# Edits to a nanobody against a 4-fold beta flower domain protein

The target is a 4-fold beta flower domain-containing protein from Nitrobacteraceae; the sequence shown may be one domain of it.

Target sequence: MEIVRTWGGKYFGWIEEGGLFSRDGRHVGEFRKENVFSENGHYLGELREGRLITNEIKRETHSSVGFWPNHQEGAGPTPIPGDEAARDLPEGYIDFAV

Starting nanobody, numbered straight along the chain: QVQLQESGGGLVQPGGSLRLSCAASGLTSSNFLMSWYRQAPGKERELVATTNFRDGKTQYADSVKGRFTISRDNAKNTVSLQMNSLKPEDTAVYYCNLIDFGRRLGDEYWGQGTQVTVSS

A model of the two together, with the target as the first chain:
Amino acid sequence: MEIVRTWGGKYFGWIEEGGLFSRDGRHVGEFRKENVFSENGHYLGELREGRLITNEIKRETHSSVGFWPNHQEGAGPTPIPGDEAARDLPEGYIDFAV
Amino acid sequence: QVQLQESGGGLVQPGGSLRLSCAASGLTSSNFLMSWYRQAPGKERELVATTNFRDGKTQYADSVKGRFTISRDNAKNTVSLQMNSLKPEDTAVYYCNLIDFGRRLGDEYWGQGTQVTVSS
Repeated sequence: MEIVRTWGGKYFGWIEEGGLFSRDGRHVGEFRKENVFSENGHYLGELREGRLITNEIKRETHSSVGFWPNHQEGAGPTPIPGDEAARDLPEGYIDFAV
Repeated sequence: QVQLQESGGGLVQPGGSLRLSCAASGLTSSNFLMSWYRQAPGKERELVATTNFRDGKTQYADSVKGRFTISRDNAKNTVSLQMNSLKPEDTAVYYCNLIDFGRRLGDEYWGQGTQVTVSS
């Protein structure tokens, strides 16, 4: 299990077998390379320098096929990881919010 | 590089059966998932069945449950879809999909598609 934070440094959840899981164990997305897509195939964001971030243009232009979620309620690291410092947003990006 | 070879599509009467097959080559790991999607004219591609080659877990769309069976051959890296009791609404192009978890984020591959037509 690999933990992941948002660009703003907030603990989001983890990555497992190409799936993105929120801290409460919801299977929120599937990675295709660095991009993560929702269960309906909508671009949610991408992994950049180990953190989740969203490209505003890709949100309008990128899609994939859907998947069936496999929620993992009660899973996740113990103790819950802490937050870290925010990073400055690159131009054309917003923080990851799912 | 991973390549997918599909076979088994065709024309069949309602109530008939077909068996689709998809063989994967070029894999670097045994940790992958294979799925069948289908796309009817004017509709979005939809997930039909999936099997995980690591744990053997399978899932089906509600519309095909009890009629379709996905199976795998780990030695040949091949997935099959046995389609029984076919209906006209099963008419679509069927696509093989593979996600290779040999790398951390998974690499996705698609077959060319095979036509299934259910018509009297």

Nothing here was measured at the bench: the structures and the effects on binding are all computational predictions.

## Step 1: L105F

L105F appeared to impair binding to the target severely, by prediction, compared with the parent, here the starting design. L105 sits in CDR3, where its side chain lay among the target's I15, F31, K33, E34 and L47. With phenylalanine there, the model no longer settled on a reliable placement for the binder, so no new contacts can be read. The bulkier ring may not have fitted this version of the loop. The parent stayed as it was.

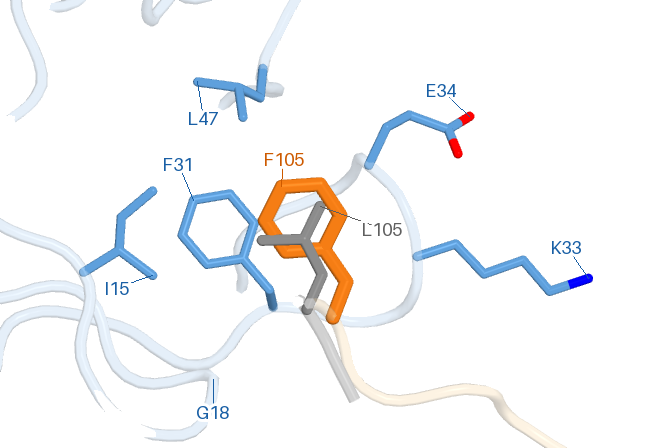
Close-up of L105F with the target's I15, G18, F31, K33, E34 and L47; the old side chain is gray, the new one orange and the target's residues blue. The close-ups each come from a single predicted structure, whose polar contacts are dashed; a bond that most other predictions lack is treated as absent in the text.

## Step 2: R54S, F101Y, R104G and L105F

Carrying these four edits, the binder was predicted to be far weaker in binding than the parent, still the starting design. In that parent, R54 in CDR2 formed a salt bridge with the target's E17, and R104 in CDR3 formed one with E2. F101 lay against E17, and L105 filled its mostly greasy patch. The edited complex could not be modelled with confidence. Losing two positive charges that faced acidic residues may have hurt, but L105F alone had fared just as badly, so the other three cannot be judged.

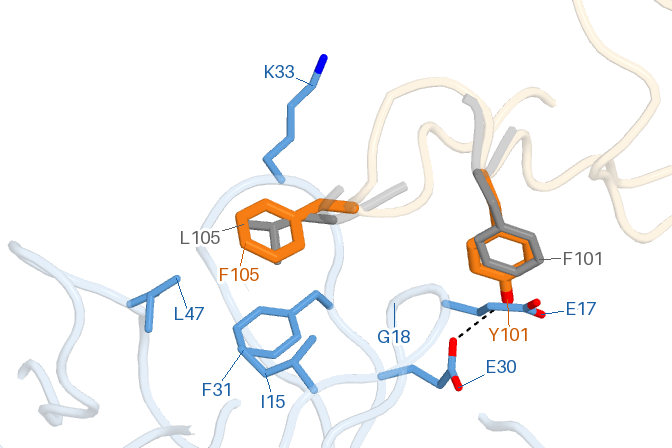
Close-up of L105F and F101Y with the target's I15, E17, G18, E30, F31, K33 and L47.

## Step 3: T50D, D100L, F101K and L105F

Together, T50D, D100L, F101K and L105F were predicted to boost binding relative to the starting design. All four were carried forward in a new parent.

In CDR2, D50 kept the contact with the target's W68 that T50 had made. In CDR3, L100 had no lasting target contact, like D100 before it, and K101 only grazed E17, where F101 had rested more fully. F105 lay over F31, K33, E34 and L47, giving up I15. Nearby, the backbones of R103 and G106 gained hydrogen bonds to the target's E17 and F31, and R104 reached L47. These additions may account for the gain. L105F had failed alone, so its value seems to depend on its companions, though which of them mattered is unknown.

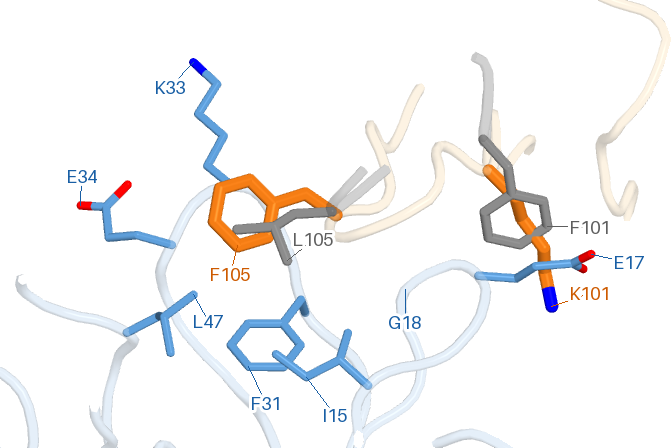
Close-up of L105F and F101K with the target's I15, E17, G18, F31, K33, E34 and L47.

## Step 4: R104Y

R104Y appeared to have no real effect on predicted binding to the target. In the parent, the CDR3 residue R104 formed a salt bridge with the target's E2 and lay against I15 and L47. Y104 gave up the salt bridge and L47 but still rested on E2 and I15. The aromatic ring's contacts may have made up for the lost charge pairing. The parent kept R104.

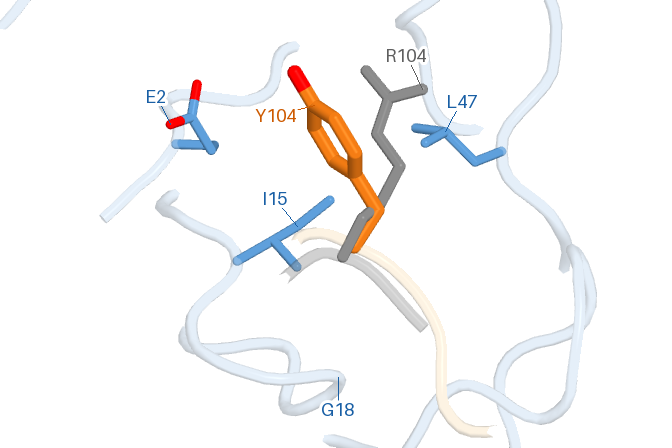
Close-up of R104Y with the target's E2, I15, G18 and L47.

## Step 5: N31I, R104Y, F105L and G106E

Carrying these four edits, the binder was modelled as far worse at binding than the parent. In the parent, N31 in CDR1 only skimmed the target's E17, F105 covered F31, K33, E34 and L47, and the backbone of G106 hydrogen-bonded to F31 and K33. With the edits, the prediction gave no dependable arrangement of the two proteins. R104Y had been neutral alone, so suspicion falls on the other three or on the combination. One possibility is that E106 crowded a spot where glycine had no side chain at all. The parent was unchanged.

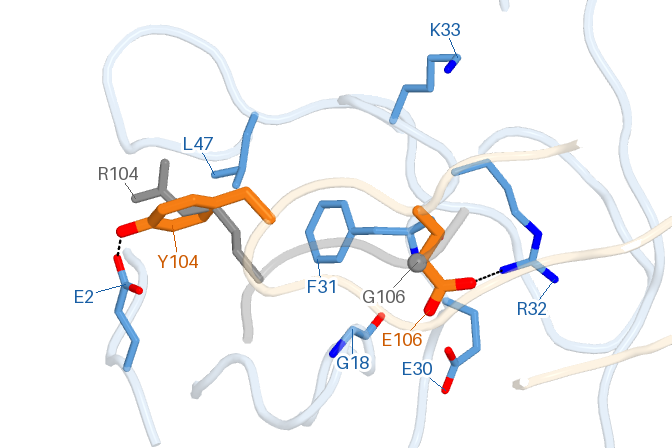
Close-up of R104Y and G106E with the target's E2, G18, E30, F31, R32, K33 and L47.

## Step 6: N31W and F105W

The pair N31W and F105W appeared to compromise predicted binding heavily. N31 had made only a light contact with the target's E17, while F105 sat over F31, K33, E34 and L47. Once both were tryptophan, the binder's position on the target became uncertain. Tryptophan is larger than either residue it replaced, so crowding is a fair guess, but the two edits cannot be separated. Neither was kept.

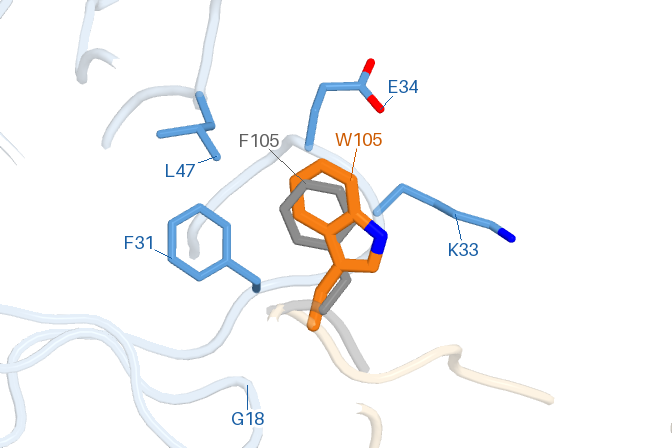
Close-up of F105W with the target's F31, K33, E34, L47 and G18.

## Step 7: D50N

D50N appeared to leave predicted binding to the target about the same. This CDR2 residue lay against the target's W68 as aspartate and did so again as asparagine. The two side chains are nearly the same size, and the result suggests that the negative charge mattered little here. The parent kept D50.

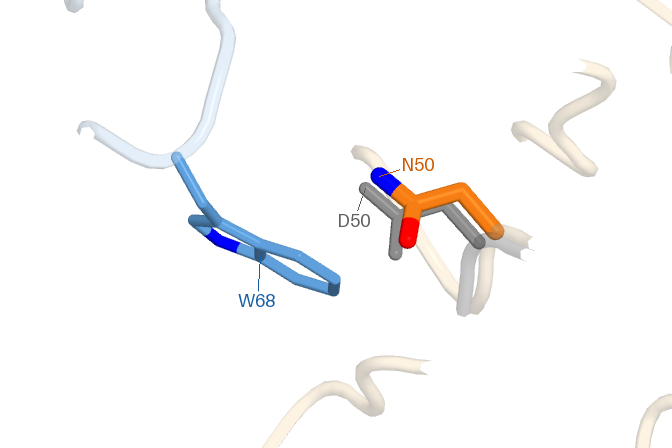
Close-up of D50N with the target's W68.

## Step 8: R104D and F105L

Carrying R104D and F105L, the binder was predicted to be much impaired in binding relative to the parent. R104 had paired with the target's E2, but D104 held no lasting contact. L105 merely brushed the patch that F105 had covered. The backbone hydrogen bonds from R103 to E17 and from G106 to F31 also disappeared, and a new salt bridge between K101 and the target's E30 did not make up for them. Placing a negative charge near the acidic E2 probably did not help, though the two edits were not separated. The parent stood.

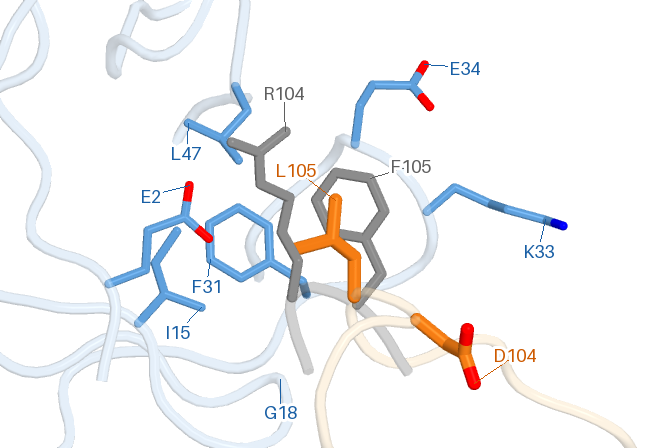
Close-up of F105L and R104D with the target's E2, I15, G18, F31, K33, E34 and L47.

## Step 9: I99L

I99L appeared to boost predicted binding, and it was carried into a new parent. Residue 99, in CDR3, lay against the target's R32 both as isoleucine and as leucine. The two side chains are equally greasy and differ only in where they branch, and the listed contacts do not explain the gain.

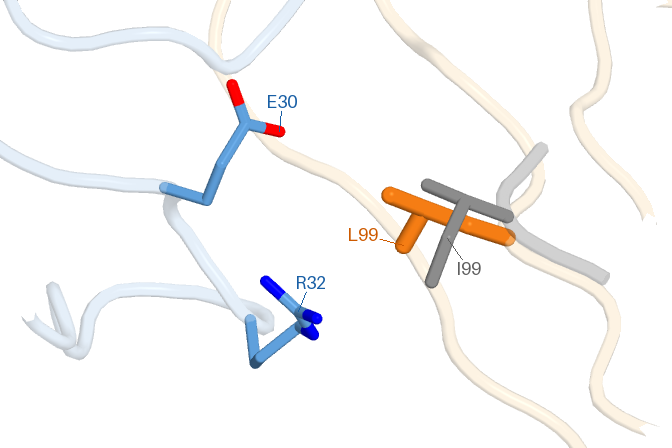
Close-up of I99L with the target's E30 and R32.

## Step 10: D50R, R103Y, R104G and D107T

This set of four appeared to impair predicted binding to the target severely. In the parent, D50 lay against the target's W68, the backbone of R103 hydrogen-bonded to E17, R104 held its salt bridge with E2, and D107 came only lightly near K33. The edited complex had no trustworthy predicted geometry. R104G removed a whole side chain, and with it the pairing with E2, which is one plausible cause among four. The parent was retained.

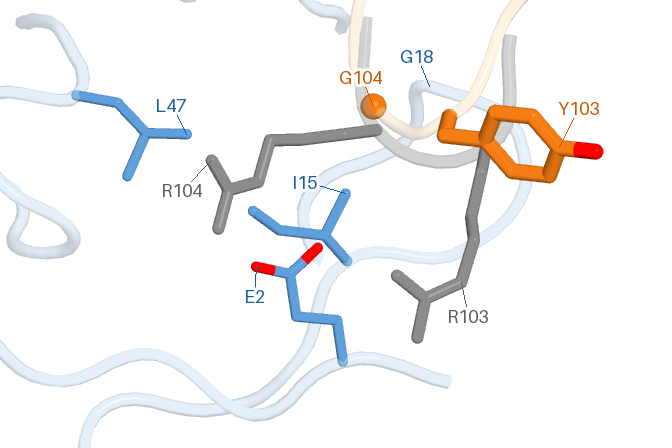
Close-up of R104G and R103Y with the target's E2, I15, G18 and L47.

## Step 11: K101F

Carrying K101F, the binder was predicted to bind far less well than the parent. K101, in CDR3, had only skimmed the target's E17. With phenylalanine, the model lost confidence in how the two proteins meet. The lysine's positive charge may suit this acidic neighbor better than a greasy ring does. Still, the starting design had carried F101 in a different loop, so the penalty probably depends on context. K101 stayed.

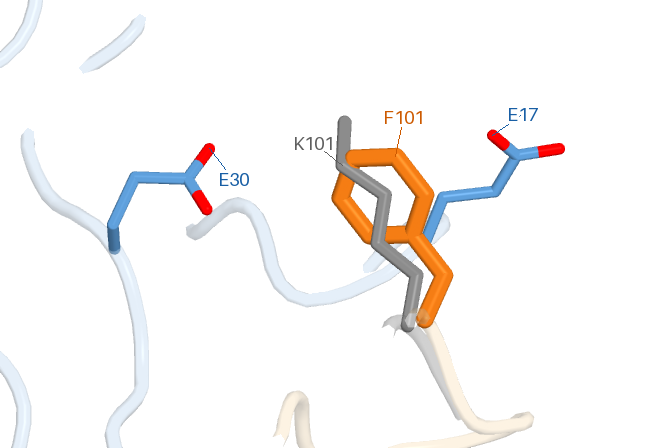
Close-up of K101F with the target's E17 and E30.

## Step 12: N31Q, L99T, G102D and G106M

Together, N31Q, L99T, G102D and G106M appeared to compromise predicted binding strongly. In the parent, N31 and G102 touched the target's E17 only lightly, L99 lay against R32, and the backbone of G106 bonded to F31 and K33. No convincing complex was predicted after the edits. D102 would have brought a negative charge toward E17, an unfavorable pairing, but nothing here singles out that edit. None was carried forward.

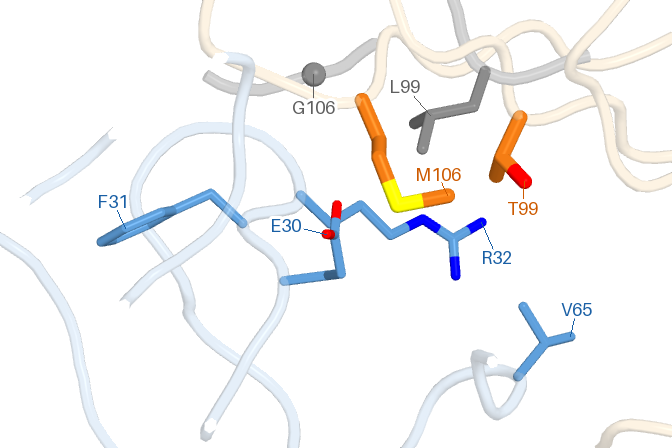
Close-up of G106M and L99T with the target's E30, F31, R32 and V65.

## Step 13: N31S

N31S appeared to impair binding to the target greatly, again by prediction. The contacts point the other way: S31 hydrogen-bonded to the target's E17, which N31 had only grazed, and K101 rested on E17 and formed a salt bridge with E30. The contacts do not explain the drop. It is a useful warning that more listed contacts need not mean better predicted binding. The parent kept N31.

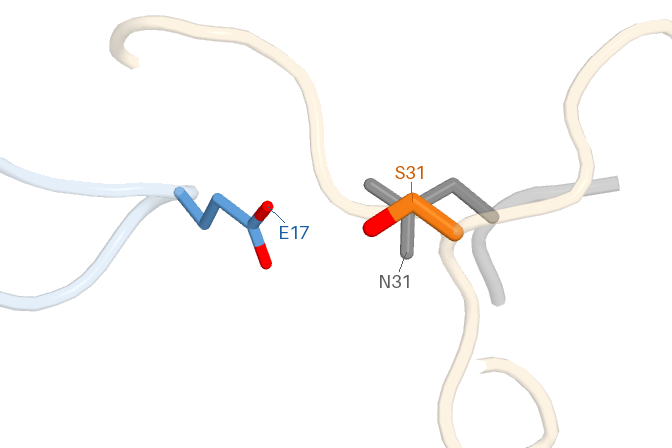
Close-up of N31S with the target's E17.

## Step 14: F105L

Carrying F105L, the binder was modelled as far weaker than the parent. F105 had covered the target's F31, K33, E34 and L47, while L105 kept only F31 and E34. R104 lost its contact with L47, and the backbone of G106 lost its hydrogen bond to F31. K101 gained contacts with E17 and E30, and the backbone of R104 gained a hydrogen bond to G18, without rescuing the result. Leucine's smaller, non-aromatic side chain probably covers this patch less well. F105 was kept.

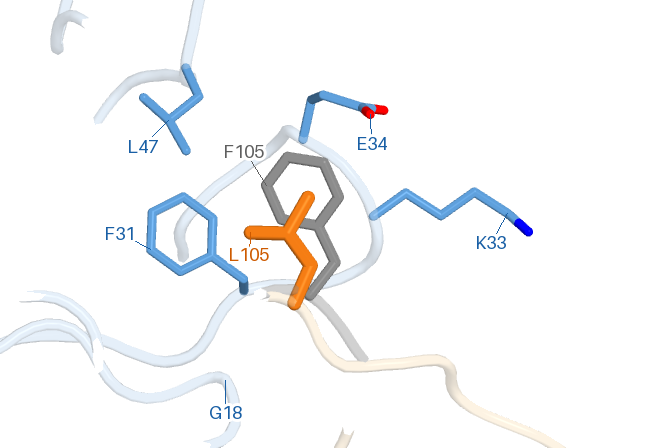
Close-up of F105L with the target's G18, F31, K33, E34 and L47.

## Step 15: G102S and D107Y

The pair G102S and D107Y appeared to boost predicted binding, and both edits entered a new parent. S102 touched the target's E17 and G18 as lightly as G102 had. At the far end of CDR3, D107 had only skimmed K33, whereas Y107 lay firmly against it. The larger aromatic side chain offers K33 more surface, which may explain the gain, but the two edits were never tested apart.

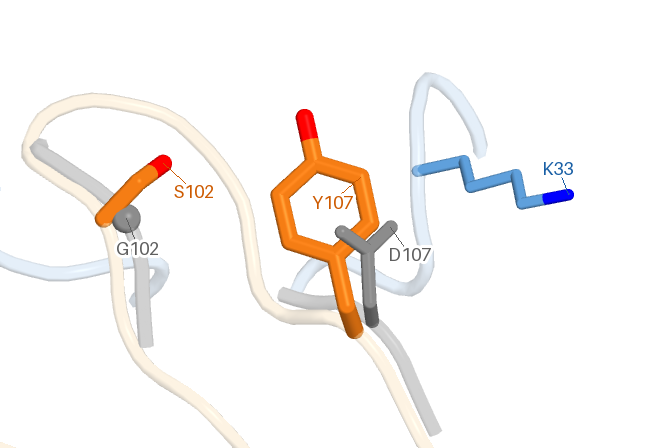
Close-up of G102S and D107Y with the target's K33.

## Step 16: F105L

In the new parent, F105L appeared to impair predicted binding to the target severely. L105 kept the target's F31 and K33 but lost E34 and L47, and the G106 backbone hydrogen bond to F31 went too. As before, the smaller side chain probably left part of the patch uncovered. F105 stayed.

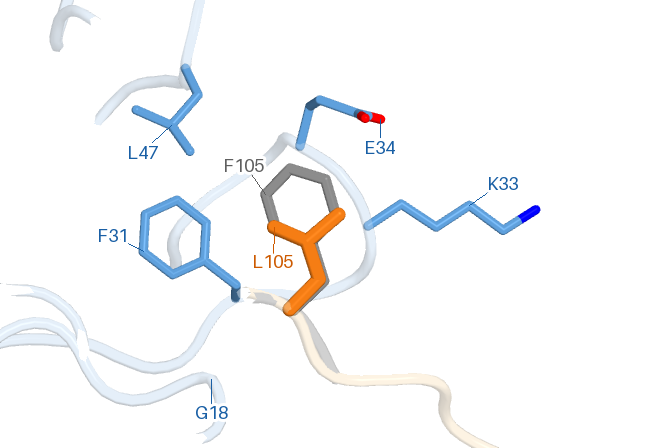
Close-up of F105L with the target's G18, F31, K33, E34 and L47.

## Step 17: F105Y

Carrying F105Y, the binder was predicted to be about unchanged in binding relative to the parent. Y105 rested on the same four target residues as F105: F31, K33, E34 and L47. The aromatic ring was preserved, and the added hydroxyl seems to have brought neither benefit nor harm. The parent kept F105.

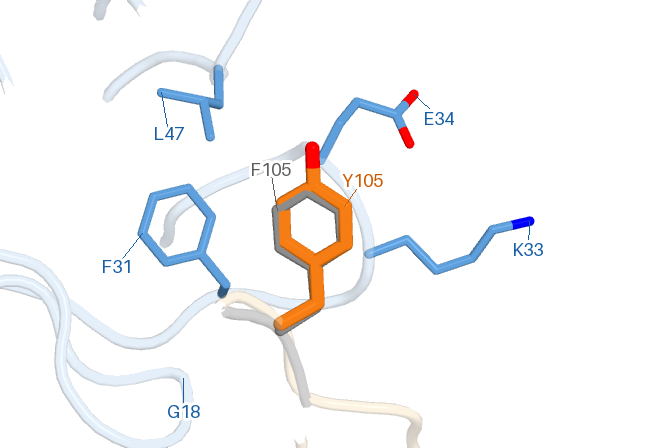
Close-up of F105Y with the target's G18, F31, K33, E34 and L47.

## Step 18: R103F and Y107H

Together, R103F and Y107H appeared to compromise predicted binding heavily. Yet the backbone of residue 103 still hydrogen-bonded to the target's E17, H107 still lay against K33, and the backbone of R104 gained a bond to G18. The contacts do not explain the loss, and the edits were not separated. Neither was kept.

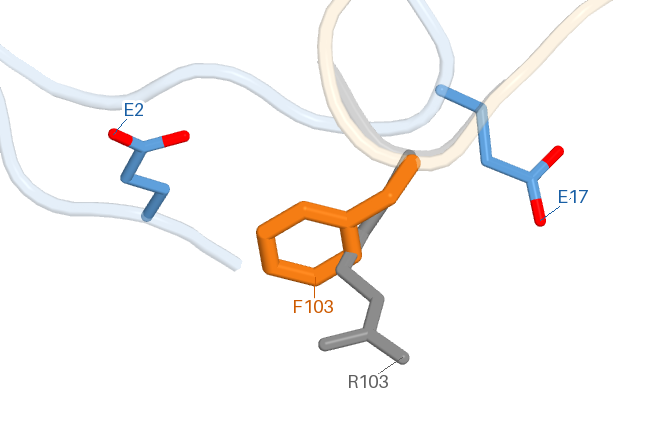
Close-up of R103F with the target's E2 and E17.

## Step 19: F105R and E108M

This pair appeared to impair predicted binding to the target severely. F105 had covered its usual patch, and E108, also in CDR3, had formed a salt bridge with the target's R32. With both changed, the model found no arrangement it could support. R105 would put a positive charge near K33, and M108 cannot pair with R32, so unfavorable charge changes are a reasonable suspicion. The parent stood.

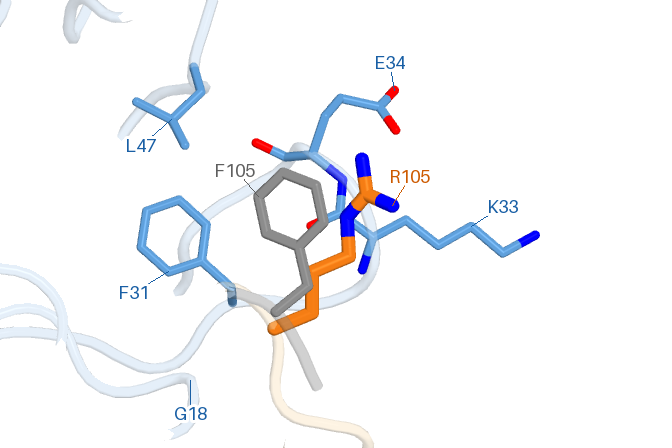
Close-up of F105R with the target's G18, F31, K33, E34 and L47.

## The final design

The best design was therefore the parent from step 15, carrying T50D, I99L, D100L, F101K, G102S, L105F and D107Y. It was predicted to bind far better than the starting nanobody.

Final nanobody sequence: QVQLQESGGGLVQPGGSLRLSCAASGLTSSNFLMSWYRQAPGKERELVADTNFRDGKTQYADSVKGRFTISRDNAKNTVSLQMNSLKPEDTAVYYCNLLLKSRRFGYEYWGQGTQVTVSS

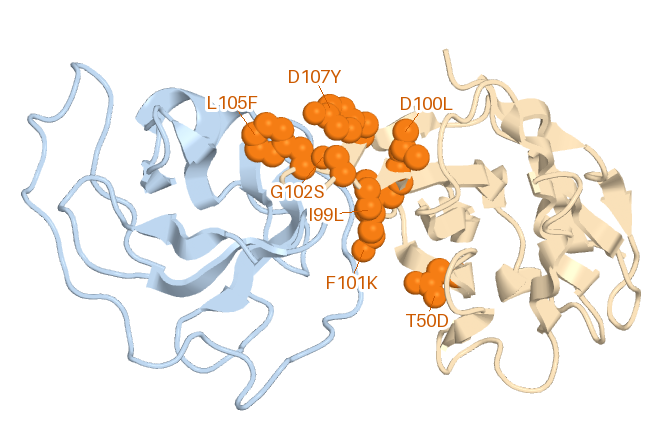
The whole final complex, with the target pale blue, the binder pale orange and the side chains that differ from the start shown as orange spheres.

## What this target wants from a binder

The predictions favor a CDR3 centered on an aromatic residue at 105, resting on the target's F31, K33, E34 and L47. Phenylalanine and tyrosine did equally well in the later designs, while leucine fell far behind. Tryptophan and arginine also failed, though only alongside other edits. The ring needs the right loop around it, since L105F failed alone in the starting design.

Around that center, charge seems to matter. E108 pairs with the target's R32, and R54 with E17; each was altered only in a failed combination, so keeping them is the cautious choice. At 104, arginine pairs with E2, but tyrosine served about as well. Aspartate and glycine appeared only in failing sets and look risky. Lysine at 101 is favored over phenylalanine in the improved loop, and tyrosine at 107 is a promising partner for K33, though it arrived together with G102S.

Other positions call for restraint. Every replacement of N31 went with a large loss, and serine did so alone. G106 bonds through its backbone, and both larger side chains tried there came in failing sets. Leucine is preferred to isoleucine at 99, while position 50 accepts aspartate or asparagine against W68. The framework residues Y37, R45 and W110, which meet V65, and L47, which meets W68, were never varied, so they are best left in place.

Above all, the predictions favor changing this loop with its neighbors in mind, and not trusting a longer list of contacts on its own.